# Design review: a nanobody against a DUF2533 domain-containing protein

The target is a DUF2533 domain-containing protein, and the binder is a nanobody. Residues are numbered sequentially along each chain shown.

Target sequence: MSVHLQIAEQVTNHRRAQKEFLALDEKREAAIDRVVEDAKKGLHISLNEVNAITKEMNQIAQDFYFPPRKEVTTDMVREYINKSK

Starting binder sequence: QVQLVETGGGLVQAGGSLRLSCAASGNTSRLYRMGWFRQAPGKQRELVAAITIDGSTKYADSVKGRFTISRDNTKGSVYLQMNSLKPEDTAVYYCAAGYSRFNDDIYDYWGRGTQVTVSS

Co-folded model of the target and the binder:
Amino acid sequence: MSVHLQIAEQVTNHRRAQKEFLALDEKREAAIDRVVEDAKKGLHISLNEVNAITKEMNQIAQDFYFPPRKEVTTDMVREYINKSK
Amino acid sequence: QVQLVETGGGLVQAGGSLRLSCAASGNTSRLYRMGWFRQAPGKQRELVAAITIDGSTKYADSVKGRFTISRDNTKGSVYLQMNSLKPEDTAVYYCAAGYSRFNDDIYDYWGRGTQVTVSS
Repeated sequence: MSVHLQIAEQVTNHRRAQKEFLALDEKREAAIDRVVEDAKKGLHISLNEVNAITKEMNQIAQDFYFPPRKEVTTDMVREYINKSK
Repeated sequence: QVQLVETGGGLVQAGGSLRLSCAASGNTSRLYRMGWFRQAPGKQRELVAAITIDGSTKYADSVKGRFTISRDNTKGSVYLQMNSLKPEDTAVYYCAAGYSRFNDDIYDYWGRGTQVTVSS
């Protein structure tokens, strides 16, 4: 495999990883939306789905040097709700 | 999946004004945070201004009172009105955007930049 083809493959792999990472971020944000809605209703909330996605994203971020995401806590959700109108 | 294109840069005399525009295309409805960064030659890139989808803003101290960021969520556009420009404002200005809540300083999408040059 020529050096030219090796560089093209690395660029393709990095772009594929970025697409996957950002698609996971969309899913994570949708899961956060559901948690916020449940918290506003006073229902029991679980951050298990949100933070499972966070861990998956952070593995990709480590492998490809993307910015990692913080795990979401109940305190963060409560502060967000109090701050948002 | 999001592309950002800056316009409105150019050459302007000190004390003048410019308005930068950033058009976002693609999946723009969930862009939580948009902002403007700048980088002068030999300097680190710095945040100039940021705005969230709900209208909260942040400015670098060096531009407070002179620059105003605004956003059109319907168009997916962000704007930077730059007044009272100084030679030290000379830089390439980059539009940036990110989806992620709770990670205020993370921007996943970047434009190619537009040159702003302020002559004395």

Every structure and binding effect described here is a computed prediction; none has been measured in a laboratory.

## Y99I with D108L

Both substitutions fall in CDR3 of the starting design, the first incumbent. Y99 hydrogen-bonds to target E26 and packs against it. D108 packs on target L22 and forms a salt bridge with target R69, but also sits close to target D25, which carries the same charge.

The Y99I, D108L candidate looks like neither a better nor a worse binder than the incumbent in the predictions, so the starting design stays. I99 now packs on D25, E26 and E29, while L108 keeps only the contact with L22. Removing the aspartate gives up an attraction to R69 and a repulsion from D25, and these may roughly cancel.

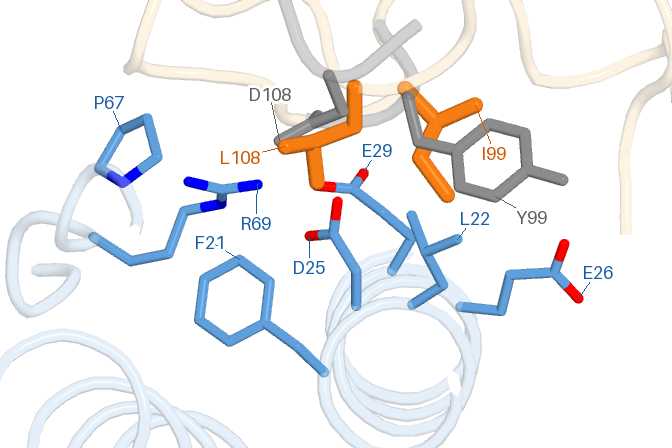
Close-up of Y99I and D108L, with the old side chains in gray, the new ones in orange and target residues including L22, D25, E26 and R69 in blue. These views use one predicted model apiece and draw its polar contacts as dashes; the text follows the consensus of the predictions, so the two can differ.

## Y99L

This candidate changes position 99 alone, again replacing the tyrosine that hydrogen-bonds to and packs on target E26.

The sequence containing Y99L is predicted to bind the target with unchanged tightness, and the incumbent stays. L99 makes only slight contact with L22, D25, E29 and R69. Nearby, binder S100 picks up a hydrogen bond to E29, which may compensate for the one leucine cannot make.

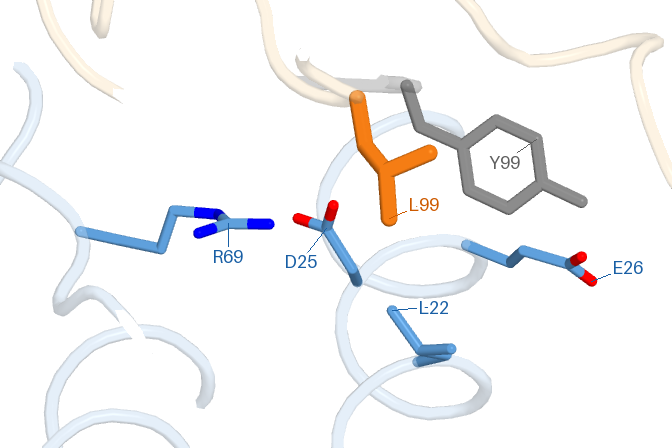
Close-up of Y99L beside target residues L22, D25, E26 and R69.

## F102Y with I106F

Two more CDR3 positions change together. F102 packs on a greasy group of target residues, I32, V72, M76 and Y80. I106 packs on target P67.

Logged against the incumbent, F102Y with I106F is predicted worse, and it is set aside. The model gives no trustworthy placement for this complex, so the new contacts cannot be read. Tyrosine adds a polar hydroxyl where F102 meets mostly hydrophobic side chains, which may be unfavorable, but the larger ring at 106 could equally be at fault. The pair does not separate them.

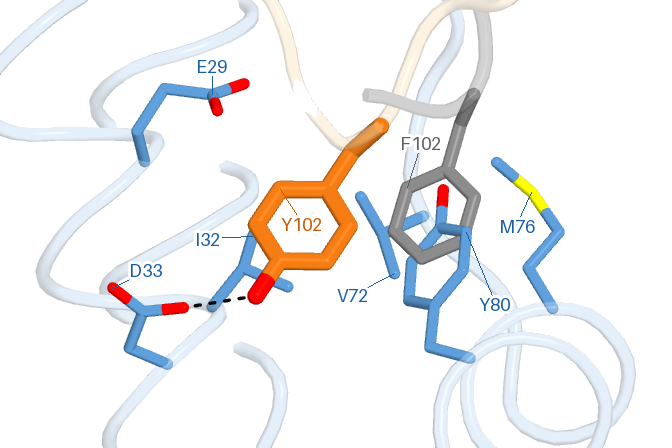
Close-up of F102Y, with target residues I32, V72, M76 and Y80 among those drawn.

## N103E

N103, also in CDR3, packs on target R69, and its side chain hydrogen-bonds to the backbone of target K70.

Binding is evaluated computationally for N103E, which is predicted to help binding by a large margin. This candidate becomes the incumbent. E103 keeps both of the asparagine's contacts and adds packing on the K70 side chain. Placing a negative charge beside two positively charged residues is the likely benefit, although no salt bridge is recorded. Elsewhere, Y99 trades its hydrogen bond to E26 for packing on D25, binder R30 packs on E26, and binder Y32 packs on Y80.

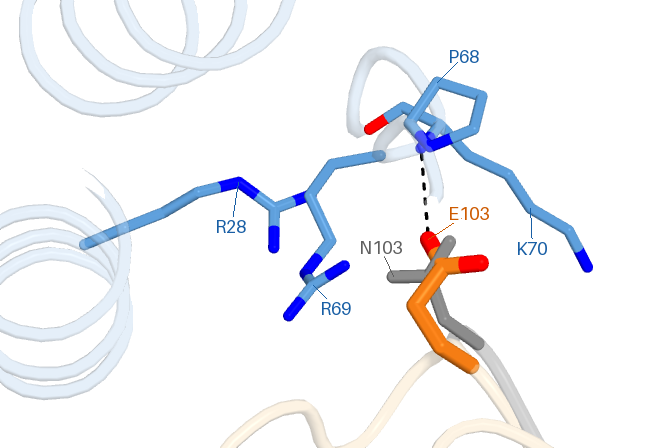
Close-up of N103E near target residues R28, P68, R69 and K70.

## Y32N with R101G

Y32, in CDR1, packs on target Y80. R101, in CDR3, forms salt bridges with target E29 and D33, exchanges hydrogen bonds with E29 through both its backbone and its side chain, and packs on E29, I32 and Y80.

The Y32N, R101G candidate looks like a far worse binder than the incumbent, as predicted, and is dropped. Its modelled pose is too uncertain to yield contacts. Glycine has no side chain with which to pair with two acidic residues, so the loss of R101 is a plausible cause. The smaller N32 may contribute, and this candidate cannot say how much.

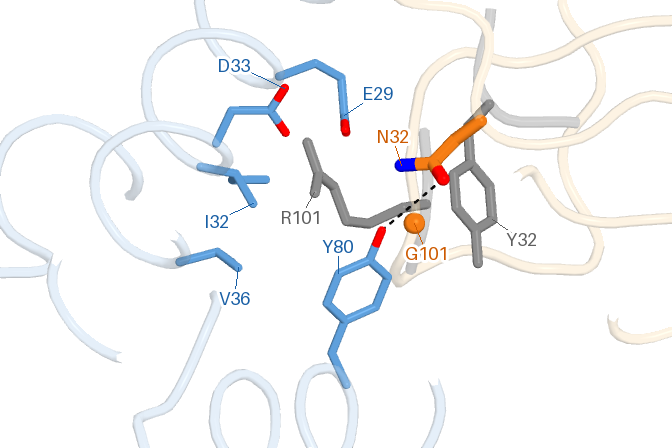
Close-up of Y32N and R101G, with target residues E29, I32, D33 and Y80 among those shown.

## Y99L with I106V

Y99L returns, now on the E103 background and joined by I106V. In the incumbent, Y99 packs on target D25 and E26, and I106 packs on target P67.

The sequence containing Y99L and I106V is predicted to bind the target more tightly, and it becomes the incumbent. L99 still packs on D25 and E26, and V106 still packs on P67, while R30 loses its packing on E26. These contacts do not explain the gain. Y99L alone is neutral on the starting design, but the background has since changed, so the credit cannot be assigned to either substitution.

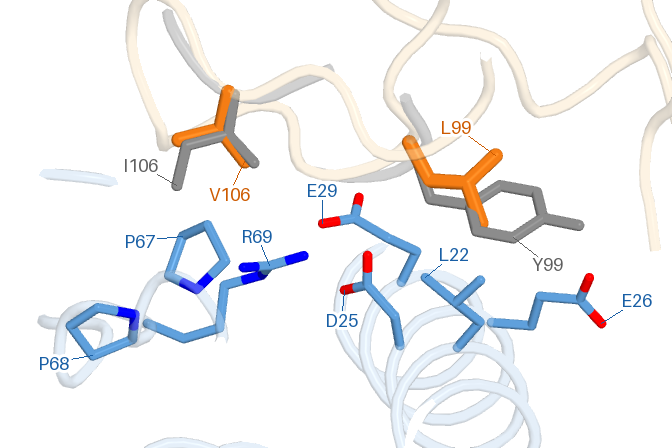
Close-up of Y99L and I106V around target residues D25, E26, P67 and R69.

## D108F

D108 still packs on target L22, pairs with target R69 and lies near the like-charged D25. Here phenylalanine replaces it.

Logged against the incumbent, D108F is predicted far worse, and it is not carried forward. F108 touches more of the target than D108 does, packing on Q18, F21, L22, F66 and P67, but the salt bridge with R69 is gone. That loss alone may not be the whole story, since D108L also gives it up and comes out level alongside Y99I on the starting design. The bulk of the ring is a possible further cost.

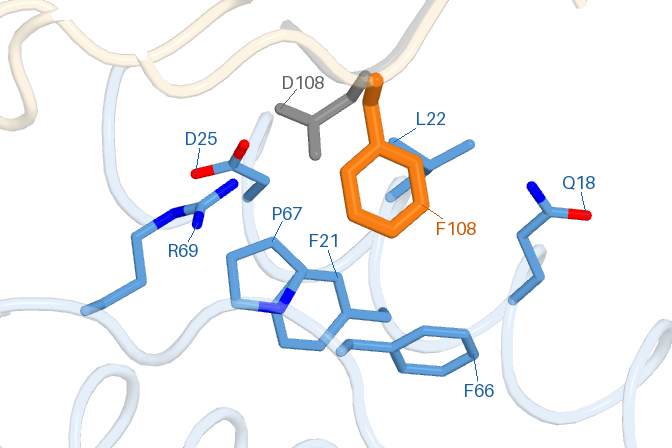
Close-up of D108F, with target residues F21, L22, F66, P67 and R69 among those drawn.

## L99Y with E103D

L99 packs on target D25 and E26. E103 packs on target R69 and K70, and its side chain hydrogen-bonds to the K70 backbone. This candidate restores tyrosine at 99 and shortens the acid at 103.

Binding is evaluated in the model for L99Y with E103D, which is predicted to hurt binding, so the incumbent stands. Both new residues keep the contacts of the old ones, and D103 even gains a salt bridge with R28. Binder S100, however, loses its hydrogen bonds to D25 and R69 and its packing on R69. Those losses may outweigh the new ion pair, but which substitution causes them is unresolved.

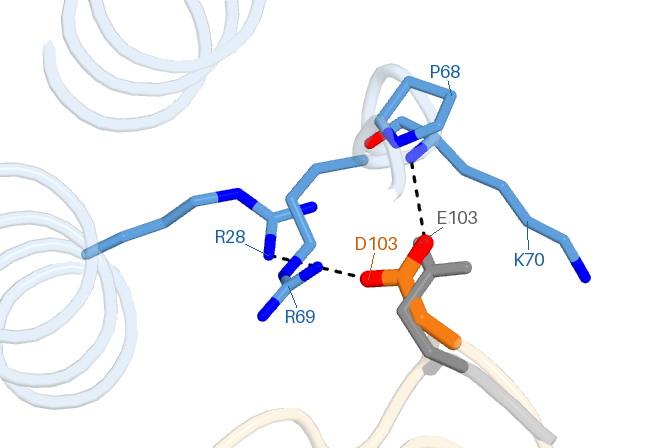
Close-up of E103D near target residues R28, P68, R69 and K70.

## Y109F

Y109, near the end of CDR3, packs on target L22. The substitution removes only its hydroxyl group.

The Y109F candidate looks like a far worse binder than the incumbent, according to the predictions, and is rejected. F109 still packs on L22, and the one recorded change is that S100 no longer packs on R69. The missing hydroxyl may matter, but it has no recorded hydrogen bond to the target in the incumbent, so the contacts do not account for so large a drop.

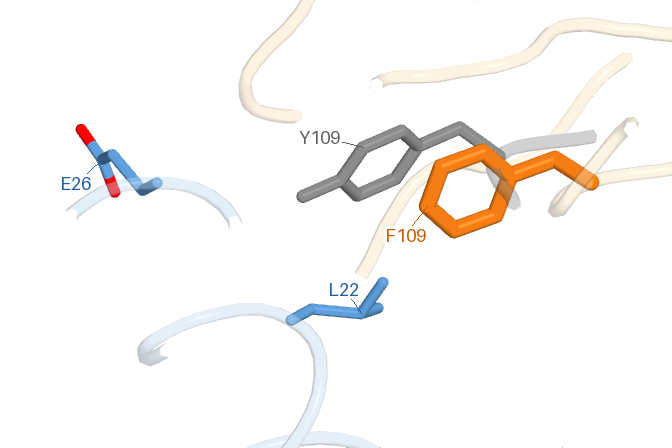
Close-up of Y109F beside target residues L22 and E26.

## E103Y with D108Y

Both acidic CDR3 residues become tyrosine. E103 lies against target R69 and K70 and hydrogen-bonds to the K70 backbone. D108 packs on L22 and pairs with R69, close to D25.

The sequence containing E103Y and D108Y is predicted to bind the target far more loosely, and the incumbent remains. No reliable pose emerges, so there are no new contacts to interpret. Losing two negative charges next to R69 and K70 is a reasonable suspect, though the pair leaves their shares unknown.

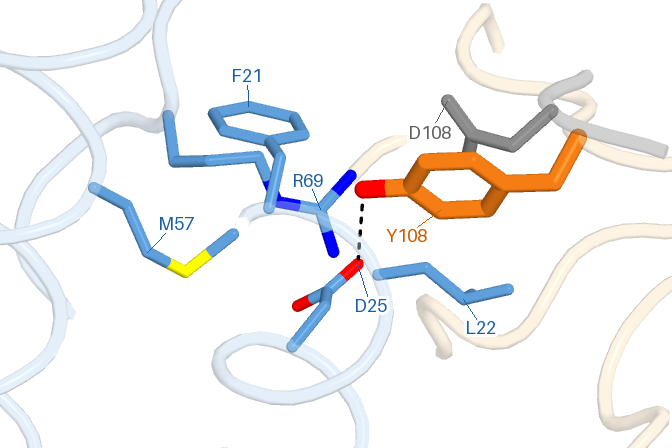
Close-up of D108Y, with target residues F21, L22, D25, M57 and R69.

## D108Y

Now D108Y stands alone, replacing the aspartate that contacts L22, pairs with R69 and sits near D25.

Logged against the same incumbent, D108Y is predicted worse, and it is not kept. Y108 packs on F21, L22 and D25 and hydrogen-bonds to D25 and R69. E103 gains a salt bridge with R28, and V106 packs on R69. S100 gains a hydrogen bond to E29 but loses its hydrogen bonds to D25 and R69 and its packing on R69. As with phenylalanine, a large ring may disturb its surroundings more than its own contacts repay.

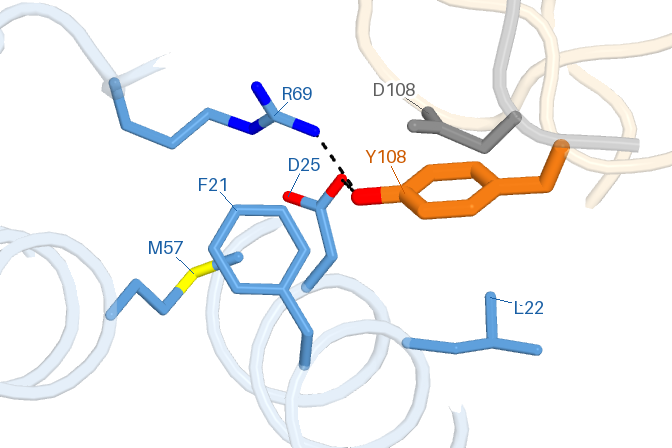
Close-up of D108Y among target residues F21, L22, D25, M57 and R69.

## F102I

F102 packs on target I32, V72, M76 and Y80, and its backbone hydrogen-bonds to target K70. Isoleucine keeps the position hydrophobic but removes the ring.

Binding is evaluated by computation for F102I, which is predicted to hurt binding severely, so the incumbent holds. I102 still packs on I32, M76 and Y80 but loses V72 and the backbone hydrogen bond to K70. A smaller, non-aromatic side chain probably fills this hydrophobic patch less well. R30 also shifts its salt bridge from D33 to D25, and L99 no longer packs on E26.

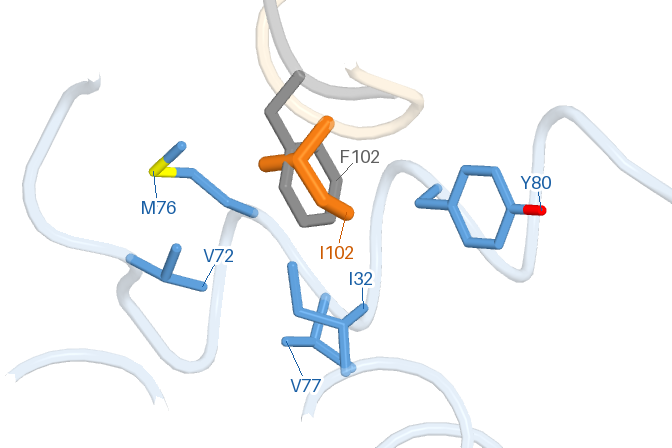
Close-up of F102I against target residues I32, V72, M76, V77 and Y80.

## T52I

T52 sits in CDR2 and has no steady contact with the target.

The T52I candidate looks like a better binder than the incumbent in the predictions, and it takes over. I52 makes no steady target contact either, so the interface offers no explanation. An indirect effect within the nanobody is possible, but nothing here shows one.

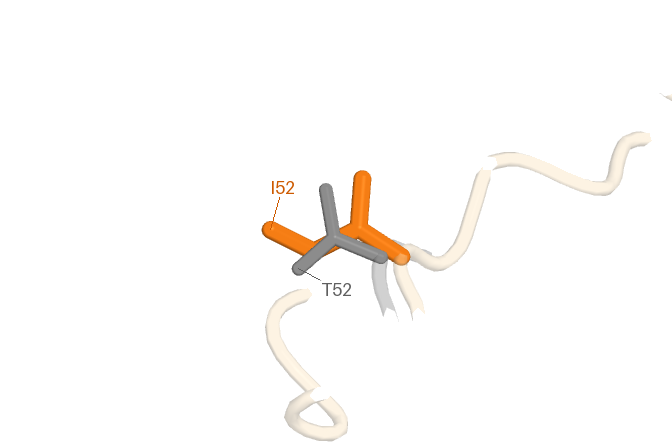
Close-up of T52I, where no target residue lies close enough to be drawn.

## R101Y

This candidate changes R101 by itself. The arginine bridges to target E29 and D33, hydrogen-bonds with E29 through backbone and side chain, and packs on I32 and Y80.

The sequence containing R101Y is predicted to bind the target far more loosely, and the incumbent stays. The modelled pose is again too uncertain to read. Tyrosine can pack, but it lacks the positive charge that suits E29 and D33. With Y32 untouched, this result shows that position 101 is sensitive in its own right.

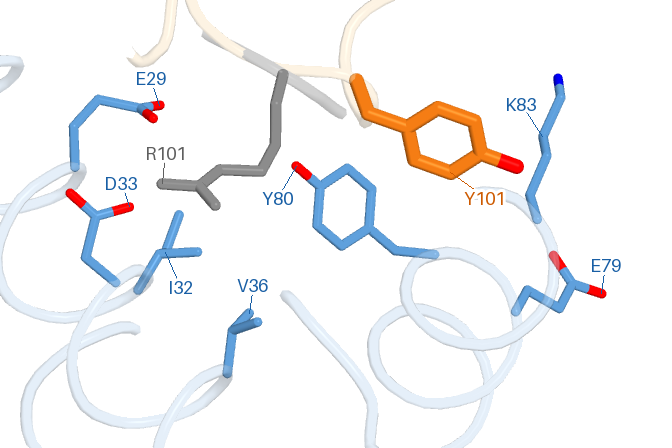
Close-up of R101Y, with target residues E29, I32, D33 and Y80 among those drawn.

## D108Y with I52 in place

D108Y is tried once more, now on the background carrying I52. D108 has the same contacts as before with L22, D25 and R69.

Logged against the incumbent, D108Y is predicted far worse, and it is discarded. Y108 packs on F21, L22 and R69 and hydrogen-bonds to R69, while E103 reaches R28 and Y109 hydrogen-bonds to E26. In exchange, binder Q1 loses its packing on L22 and its hydrogen bond to the K19 backbone, and S100 loses its packing on R69. The bulky ring may again cost more in neighboring contacts than it returns.

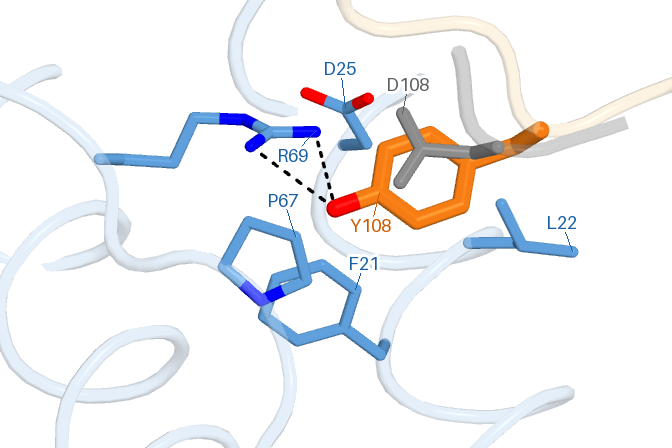
Close-up of D108Y on the I52 background, with target residues F21, L22, D25, P67 and R69.

## T28I

T28, in CDR1, has no steady contact with the target.

Binding is evaluated in the model for T28I, which is predicted neither to help nor to hurt binding, so the incumbent is unchanged. I28 makes no steady contact either. R30 gains packing on E29, with no apparent benefit.

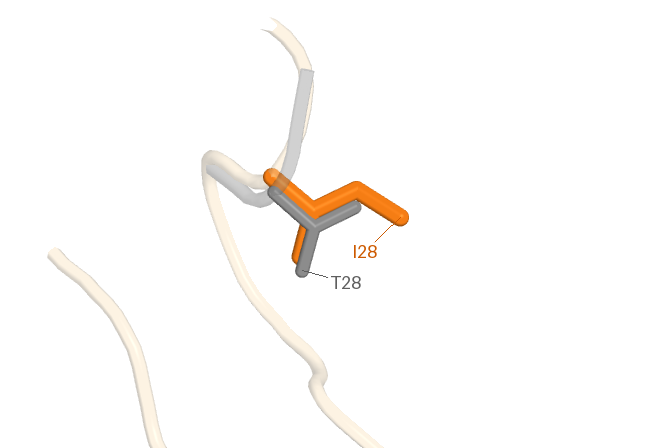
Close-up of T28I, where no target residue lies close enough to be drawn.

## The final design

The last incumbent is the overall best, and it is predicted to bind far better than the starting design. It carries T52I, Y99L, N103E and I106V.

Final binder sequence: QVQLVETGGGLVQAGGSLRLSCAASGNTSRLYRMGWFRQAPGKQRELVAAIIIDGSTKYADSVKGRFTISRDNTKGSVYLQMNSLKPEDTAVYYCAAGLSRFEDDVYDYWGRGTQVTVSS

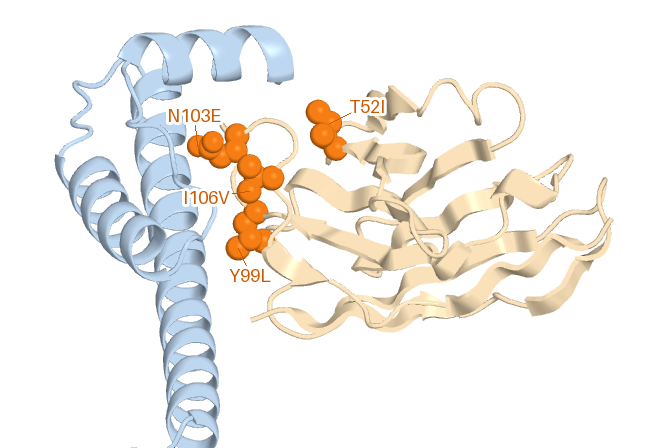
The whole final complex, with the target in pale blue, the binder in pale orange and the side chains that differ from the start as orange spheres.

## What this target wants from a binder

The predictions favor a CDR3 that matches charge on both sides of a hydrophobic center. At 101 they favor arginine, facing E29 and D33: tyrosine alone is heavily penalized, as is glycine alongside Y32N. At 102 they favor phenylalanine against I32, V72, M76 and Y80. Isoleucine does badly there, and tyrosine does worse only in company with I106F, so the case against it is weaker.

Near R69 and K70, the predictions favor an acid at 103. Glutamate clearly beats asparagine, while aspartate and tyrosine were tried only in losing pairs. Aspartate is also the safest choice at 108. Aromatic rings there lose every time, even when they add contacts, whereas leucine is level in its one paired trial. Tyrosine is favored at 109, for reasons the contacts leave open.

Position 99 is more forgiving, and leucine serves there. Valine at 106 is supported only together with L99. Isoleucine at 52 helps without touching the target, so positions away from the interface deserve attention too. R30, S100 and Q1 also contact the target in the final model, but they were never substituted, so their importance remains untested.

The main things to avoid are removing the charge at 101, shrinking the ring at 102, placing a bulky ring at 108, and treating a longer list of contacts as proof of better binding.